Side-chain edits to a nanobody against a DUF1027 protein

A tryptophan sat on a strand of the target, a DUF1027 domain-containing protein from the Terrabacteria group, in a site formed by several strands, a helix and nearby loops. A nanobody against this site was edited in successive designs, each compared with the best so far, called the baseline. All structures and binding effects were computed, and only experiments could confirm them.

Target sequence: MEVITIHNRKYQVLNNYKDAINIEELEEKITEYFDDFDYIVGDIAYGKLRLKGFNSKTNKNFKELNDVDKVNDYIKNNCAYGCRWFMISEIKN

Starting nanobody, numbered sequentially along its chain: QLQLVESGGGLVQAGGSMRLSCAASRNISNDLVGWHRQAPGKQRELVAKIFFEKPLYADSVKGRFTISRDNTKNTVYLQMNSLKVEDTAVYYCAAFDLRRRKEYWGQGTQVTVSS

Computed backbone of the complex, before any changes:
């Protein structure tokens, strides 16, 4: 299982379709806003990285807009032809 | 709790084909599911994975192996063609449960490719 480090915190790489992960970009864009999410999904659209947080229904901060069950639909709807994208989850403990 | 059972392994001659199956104890259509292998004296390595309908392959198997899924049978397959002696390994099915944030593994199935 692949593991990356961003801001001295470890993340499990659940998916990295077409080598979408760039550590320097992640260091720039991952902020404390994402601390409350189970998962972070990133996609590359027209050369720009976009990030979105997702949670399972068991997360205290769960909202329907961020339901992890919607990740596939999010990618289908927002990721263009041959879209590069990834999904990561922080390793805690 | 998720149980995974691999089947379909065995002995095959180089150049041959084999299909592995991974039967799950529940629906896994929203799980990240994959095949890993461990050859004698080597570390376990990813072979293929599928997330929804997006497959991803290790370079060593691209063009020869195909991962697929039948969600009506809760089963994930690995079709292995043009087998090489180097493909000899124990093959493991693994699934990551996104709701529980937990990974589950099968017991493995032996694949032996003879020259």
């Amino acid at each position: 299982m692949e593991v990356i480090t961003i801001h001295n915190r470890k993340y499990q790489v659940l998916n990295n379709y077409k080598d979408a992960i760039n550590i320097e970009e992640l260091e720039e864009k991952i902020t404390e806003y994402f601390d409350d999410f189970d998962y972070i999904v990133g996609d590359i659209a027209y050369g720009k990285l976009r990030l979105k947080g997702f949670n399972s229904k068991t997360n205290k901060n769960f909202k329907e807009l961020n339901d992890v069950d919607k990740v596939n639909d999010y990618i289908k709807n927002n990721c263009a032809y041959g879209c590069r994208w990834f999904m990561i989850s922080e390793i805690k403990n | 709790q998720l149980q995974l059972v691999e089947s379909g392994g065995g002995l095959v001659q180089a150049g041959g084909s084999m299909r592995l199956s991974c039967a799950a104890s529940r629906n896994i259509s929203n799980d990240l599911v994959g095949w890993h292998r461990q050859a004698p004296g080597k570390q376990r390595e990813l072979v293929a994975k599928i997330f929804f309908e997006k497959p991803l392959y290790a370079d060593s198997v691209k063009g020869r192996f195909t991962i697929s899924r039948d969600n009506t049978k809760n089963t994930v397959y690995l079709q292995m063609n043009s087998l090489k002696v180097e493909d000899t390994a124990v093959y493991y099915c693994a699934a990551f449960d996104l709701r529980r944030r937990k990974e589950y593994w099968g017991q493995g199935t032996q694949v032996t490719v003879s020259s």

The predicted effect of Phe51Leu and Phe52Asp on binding was detrimental. In the starting CDR2, Phe51 lay against the target's Val71, Trp85 and Met87, and Phe52 against its Asn72. The edited nanobody could not be placed reliably. A smaller side chain and a new charge may both have suited this largely nonpolar patch poorly, but their effects could not be separated.

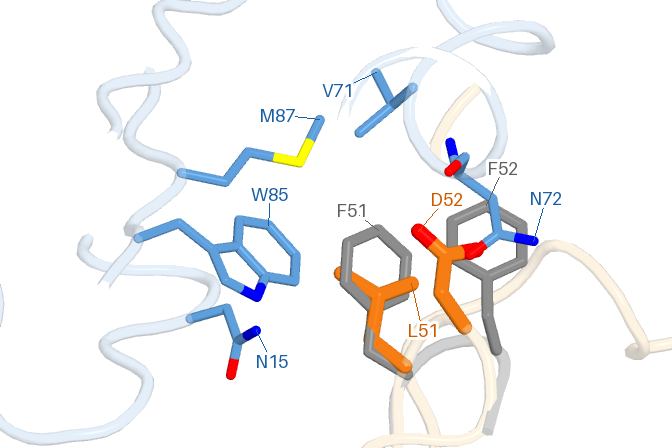
Phe51Leu and Phe52Asp overlaid on the baseline pose, with old side chains gray, new ones orange, and target residues, including Val71, Asn72 and Trp85, blue. Throughout, dashed lines are the polar contacts of just the one model drawn; some don't hold up in repeat predictions, and the text doesn't count them.

Two edits were made to the binder, Phe52Tyr and Arg101Ser, and the computed outcome was a steep decline in binding. Arg101 in CDR3 had formed a salt bridge with the target's Asp38 and hydrogen bonds to its Ser89 and the backbone of Glu90. No dependable pose emerged. Serine lacks arginine's reach and charge, a plausible cause, although the added hydroxyl at position 52 may also have mattered.

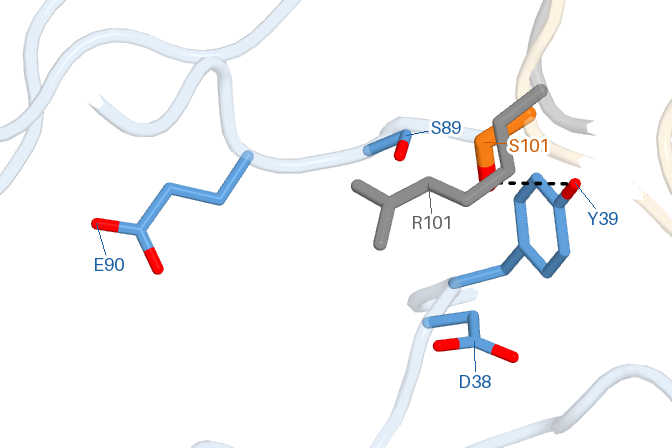
Arg101Ser with target Asp38, Tyr39, Ser89 and Glu90.

With Phe52Thr alone, the complex was predicted to be much more stable. The small, polar threonine kept the contact with Asn72 on the target's helix. Elsewhere, binder Lys54 gained target Ile75 and binder Leu32 gained target Asn15, while Phe51 lost target Met87. Removing the ring may have let CDR2 settle differently. This design became the baseline.

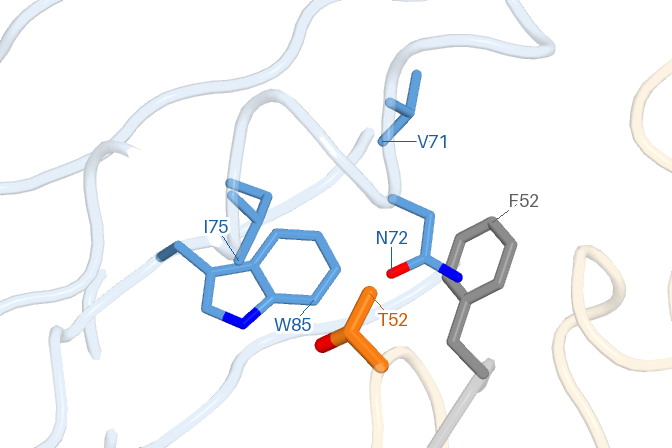
Phe52Thr with target Val71, Asn72, Ile75 and Trp85.

The modelled effect of Phe51Leu, Lys54Val and Leu56Ala on binding was strongly detrimental. All three shortened CDR2 side chains. Leu51 kept the target's Trp85 but lost Val71 and Asn72, Val54 kept its Tyr17 but lost Ile75 and Trp85, and Ala56 no longer reached Tyr17. Together they appeared to strip away much of the loop's packing.

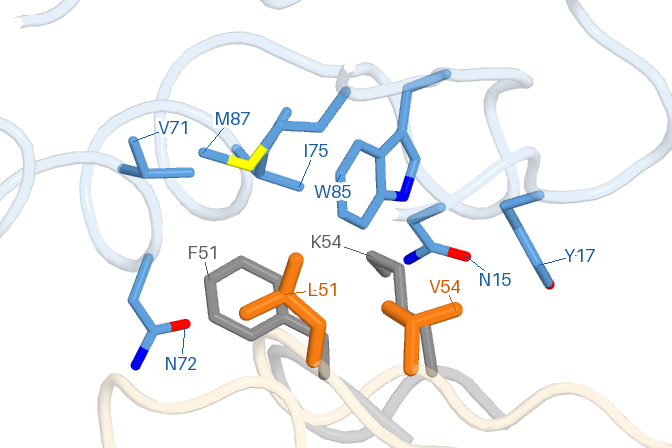
Phe51Leu and Lys54Val with target Tyr17, Val71, Ile75 and Trp85.

Leu56Ala was then made by itself, and the outcome was a decline in predicted binding. Leucine had rested against the target's Tyr17, whereas alanine's lone methyl group found no lasting partner. That nonpolar contact seemed useful in this baseline.

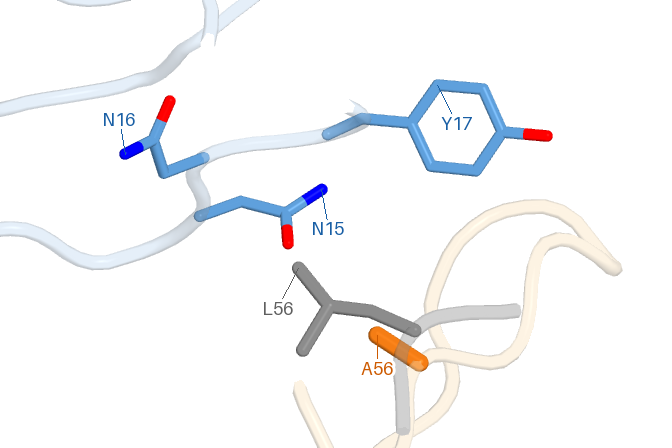
Leu56Ala with target Asn15, Asn16 and Tyr17.

Once the binder acquired Leu98Val, the complex was expected to be far less stable. Leu98 in CDR3 had nestled among the target's Tyr39, Val68 and Met87, with its backbone hydrogen-bonded to Tyr39. The valine design had no convincing placement. Valine is also nonpolar, but it is shorter and branches nearer the backbone, so reach and shape probably mattered here.

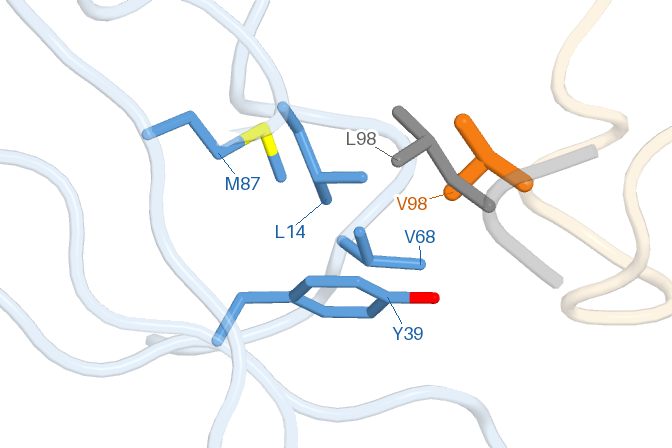
Leu98Val overlaid on the baseline pose, with target Tyr39, Val68 and Met87.

The effect of Lys54Tyr and Arg100Tyr on predicted binding was favorable. Tyr54 kept lysine's contacts with the target's Tyr17, Ile75 and Trp85 and added a backbone hydrogen bond to Asn15. In CDR3, Tyr100 lay against target Lys57, where arginine had made no steady contact. An aromatic ring plausibly suited both the nonpolar cluster and the hydrocarbon stem of the target lysine. Both edits entered the baseline.

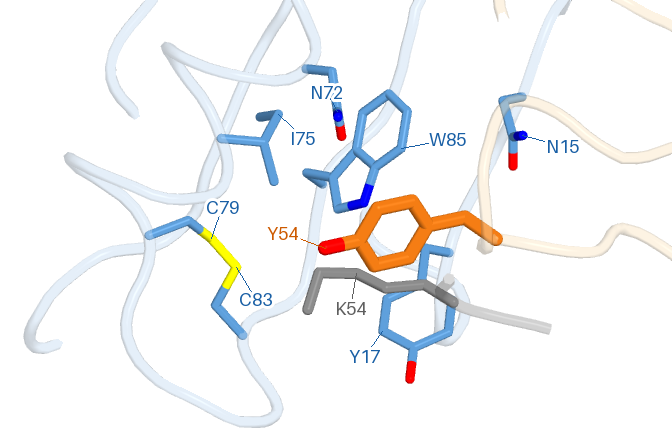
Lys54Tyr with target Asn15, Tyr17, Ile75 and Trp85.

The next design carried Asn30Thr and Tyr54Val, and computed binding fell sharply. Position 30 in CDR1 only grazed the target's Asp69 before and after. Val54 touched target Asn15 and Tyr17 but lost Ile75, Trp85 and the hydrogen bond, and the binder's Lys49 and Arg101 each lost a hydrogen bond too. The contacts pointed toward position 54, though that edit was not isolated.

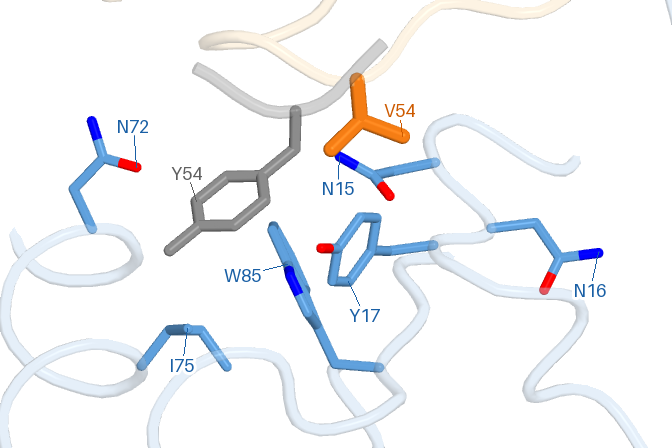
Tyr54Val with target Asn15, Tyr17, Ile75 and Trp85.

With Phe51Leu and Leu56Ala, the modelled complex was less stable. Leu51 retained the target's Trp85 and picked up Asn15 but gave up Val71 and Met87. Position 56 by now only brushed the target with either side chain. Lost nonpolar packing, with no neighbor making it up, was a likely explanation.

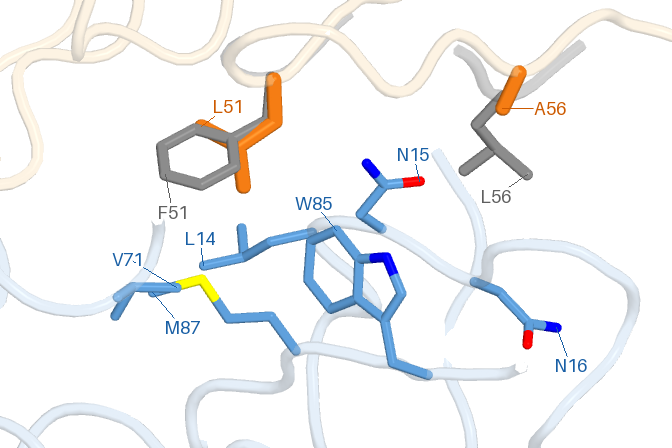
Phe51Leu and Leu56Ala with target Asn15, Val71, Trp85 and Met87.

The predicted effect of Leu32Lys, Phe96His and Leu98His on binding was severely detrimental. Leu32 in CDR1 had covered the target's Leu14, Leu98 had met its Tyr39 and Val68, and Phe96 had skimmed Tyr39. No reliable pose remained, perhaps because charged or polar groups would have to shed water to lie on this nonpolar surface.

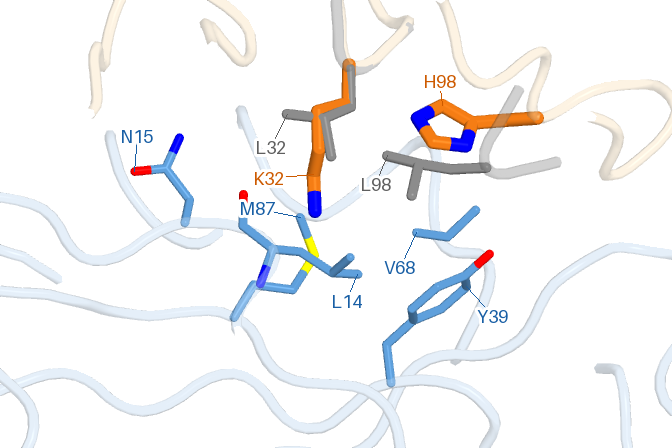
Leu98His and Leu32Lys overlaid on the baseline pose, with target Leu14, Tyr39 and Val68.

Pro55Ala, Leu98Asp and Tyr100Asp were made together, and the outcome was a large drop in expected binding. Pro55 had made only glancing contacts, while Leu98 and Tyr100 had supplied CDR3 packing. The new pose was uncertain. Two carboxylates probably made poor substitutes near the target's acidic Asp38 and Asp69, and losing proline may have loosened CDR2.

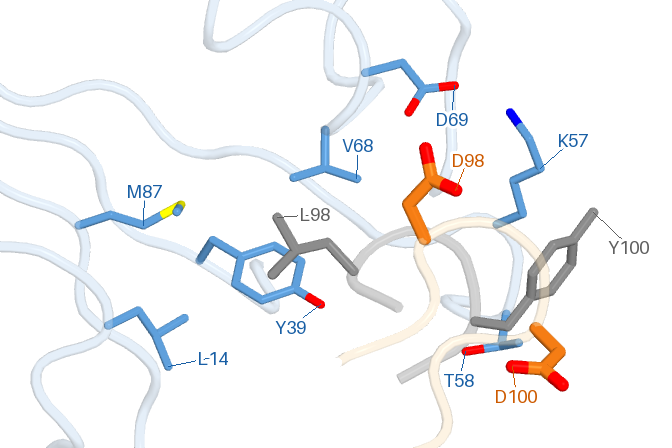
Leu98Asp and Tyr100Asp overlaid on the baseline pose, with target Tyr39, Lys57, Val68 and Asp69.

Given Glu53Asp, Tyr54Val and Leu56Ala, the complex was computed to be less stable. Asp53 lost a faint contact with the target's Lys76, Ala56 had no steady partner, and Val54 held only target Tyr17. Binder residues 51 and 52 gained hydrogen bonds to target Asn15, but these apparently did not repay the packing lost on its Val71, Ile75 and Trp85.

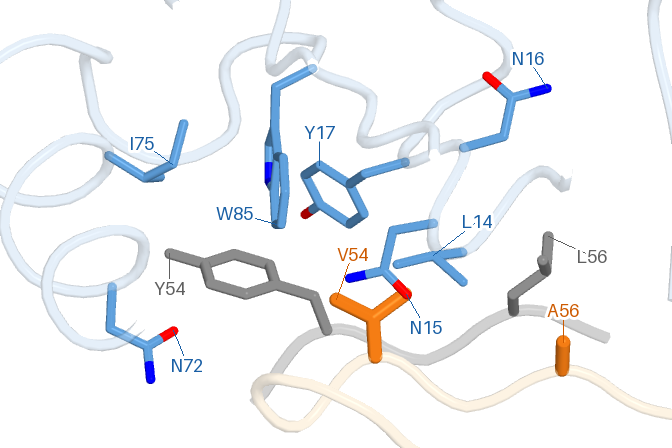
Tyr54Val and Leu56Ala with target Asn15, Tyr17, Ile75 and Trp85.

The effect of Tyr100Leu on modelled binding was unfavorable. Leucine did not keep tyrosine's contact with the target's Lys57, and the binder's adjacent Arg99 lost its backbone hydrogen bond to that residue. Contacts gained elsewhere, including a salt bridge from Arg101 to target Asp38, did not compensate. The flat ring may have helped hold CDR3 against this target loop.

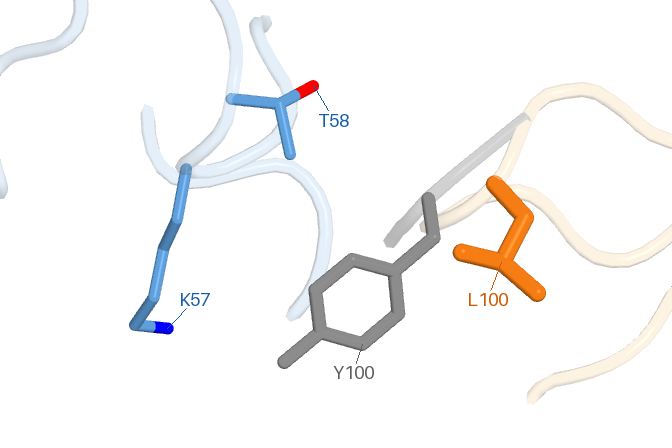
Tyr100Leu with target Lys57 and Thr58.

The binder received Lys49Phe and Arg101Trp, and predicted binding declined greatly. Lys49 in CDR2 had donated hydrogen bonds to the target backbone at Val13 and Leu14, and Arg101 to the target's Tyr39 and Ser89. The design could not be positioned with confidence. Bulky, rigid rings were unlikely to reproduce bonds made by long, flexible, charged side chains.

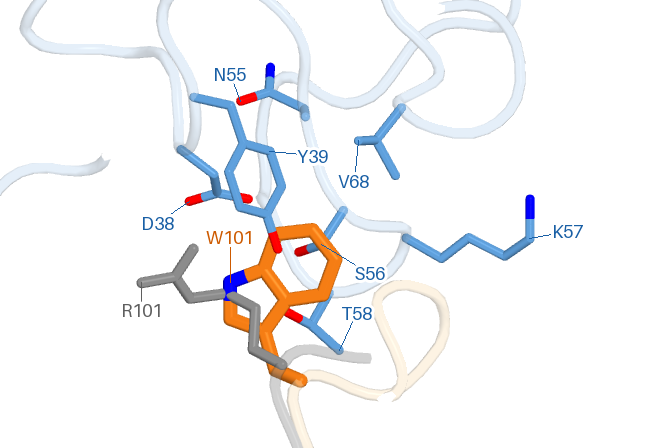
Arg101Trp overlaid on the baseline pose, with target Asp38, Tyr39 and Ser56.

With Tyr54Leu and Tyr100Arg, the complex was expected to be less stable. Leu54 still reached the target's Tyr17 and Trp85 but lost Ile75 and the bond to Asn15. Arg100 found no steady partner, and Arg99 again lost its backbone bond to target Lys57. Both observations fitted a preference for tyrosine at the edited positions.

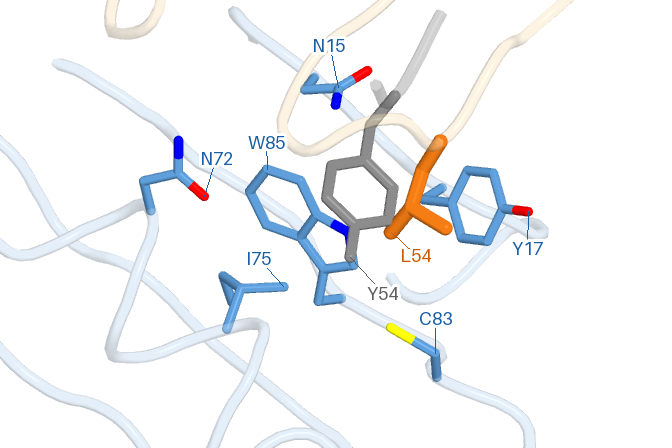
Tyr54Leu with target Asn15, Tyr17, Ile75 and Trp85.

The computed effect of Leu32Phe, Phe96Pro and Arg101Ser on binding was strongly detrimental. With no trustworthy pose, the cause stayed open. Phenylalanine might have crowded the target's Leu14, proline might have distorted the base of CDR3, and serine was probably too short for arginine's bonds to target Tyr39 and Ser89.

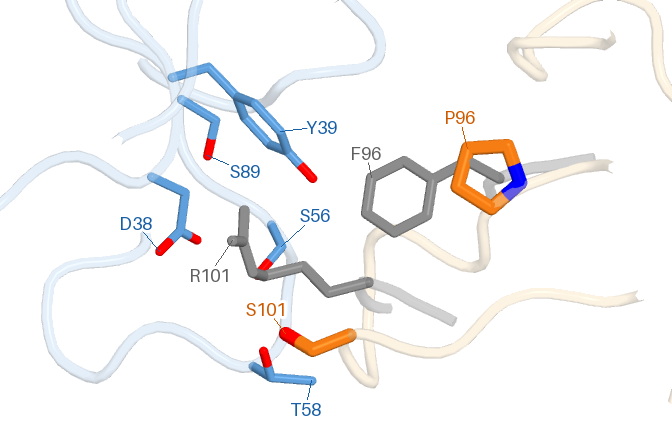
Arg101Ser and Phe96Pro overlaid on the baseline pose, with target Asp38, Tyr39 and Ser89.

Another design combined Lys49Met and Arg99Tyr, and the outcome was a steep fall in predicted binding. Methionine resembles lysine in length but cannot donate its hydrogen bonds to the target's strand. Tyrosine removed a positive charge that had lain against target Asp69. Either loss could have mattered, and the pose was too uncertain to say more.

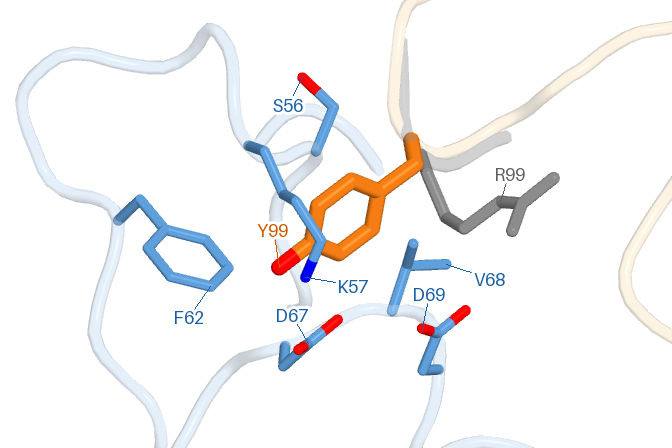
Arg99Tyr overlaid on the baseline pose, with target Lys57, Asp67 and Asp69.

When the binder acquired Thr52Phe, the modelled complex became less stable. Threonine had both touched and hydrogen-bonded to the target's Asn72, and phenylalanine kept only the packing. Binder Arg101 also traded its bond to target Ser89 for a salt bridge with Asp38. Next to Phe51, the ring seemed to offer nothing in exchange for the hydroxyl.

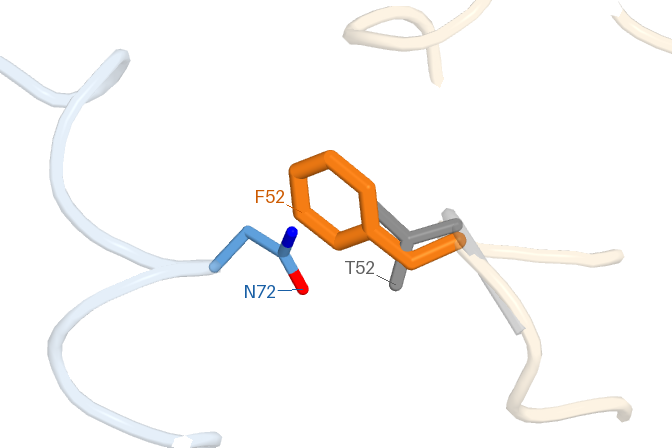
Thr52Phe with target Asn72.

The predicted effect of Phe51Leu, Thr52Phe and Leu56Gly on binding was favorable. Leu51 made only light contacts, while Phe52 now spread across the target's Val71, Asn72 and Trp85. Gly56 gave up marginal contacts, and binder Leu32 gained target Met1. The smaller residue at 51 may have made room for the neighboring ring, perhaps helped by glycine's flexibility. Thr52Phe alone had fared worse, so the gain belonged to the combination, and all three edits were kept.

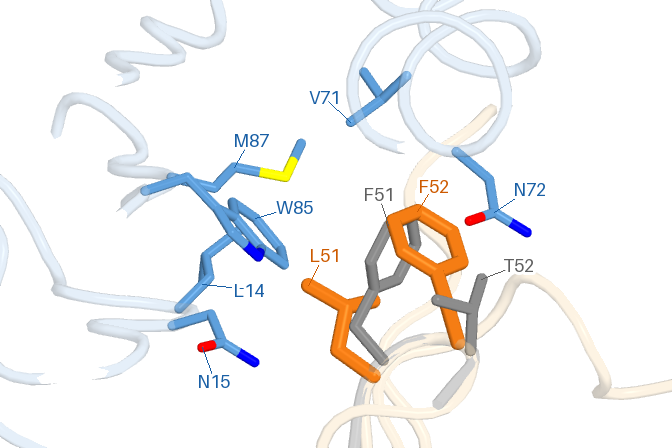
Phe51Leu and Thr52Phe with target Val71, Asn72, Trp85 and Met87.

That design was the best overall, with a confidently modelled interface and far better predicted binding than the start. It differed from the start by Phe51Leu, Lys54Tyr, Leu56Gly and Arg100Tyr, position 52 having returned to phenylalanine.

Final sequence: QLQLVESGGGLVQAGGSMRLSCAASRNISNDLVGWHRQAPGKQRELVAKILFEYPGYADSVKGRFTISRDNTKNTVYLQMNSLKVEDTAVYYCAAFDLRYRKEYWGQGTQVTVSS

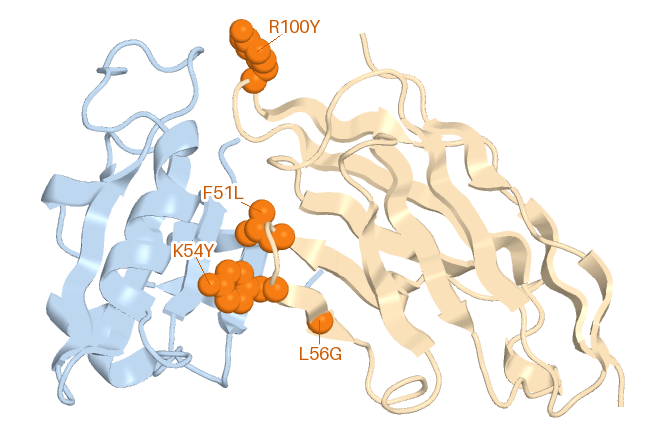
The whole final complex, with the target pale blue, the binder pale orange and side chains that differ from the start as orange spheres.

In CDR2, the predictions favored aromatic cover around the target's Trp85, with Tyr54 reaching its Tyr17 and Ile75 and one phenylalanine reaching its Val71. That ring could come from Phe51 beside Thr52 or, better, from Phe52 with Leu51 and Gly56. The best design also kept Leu32 on target Leu14, Lys49 bonded to that residue's backbone, and Glu53 paired with target Lys76, although none of these three was edited alone.

In CDR3, the predictions favored Leu98 against the target's Tyr39, Val68 and Met87, Tyr100 against its Lys57, and long, positive arginines at 99 and 101 near its Asp69 and Asp38. They disfavored designs with a shorter or polar residue at 98, aliphatic replacements for either tyrosine, loss of the hydrogen-bonding reach at 49 or 101, or a smaller residue at 51 without a neighboring ring to take over its packing.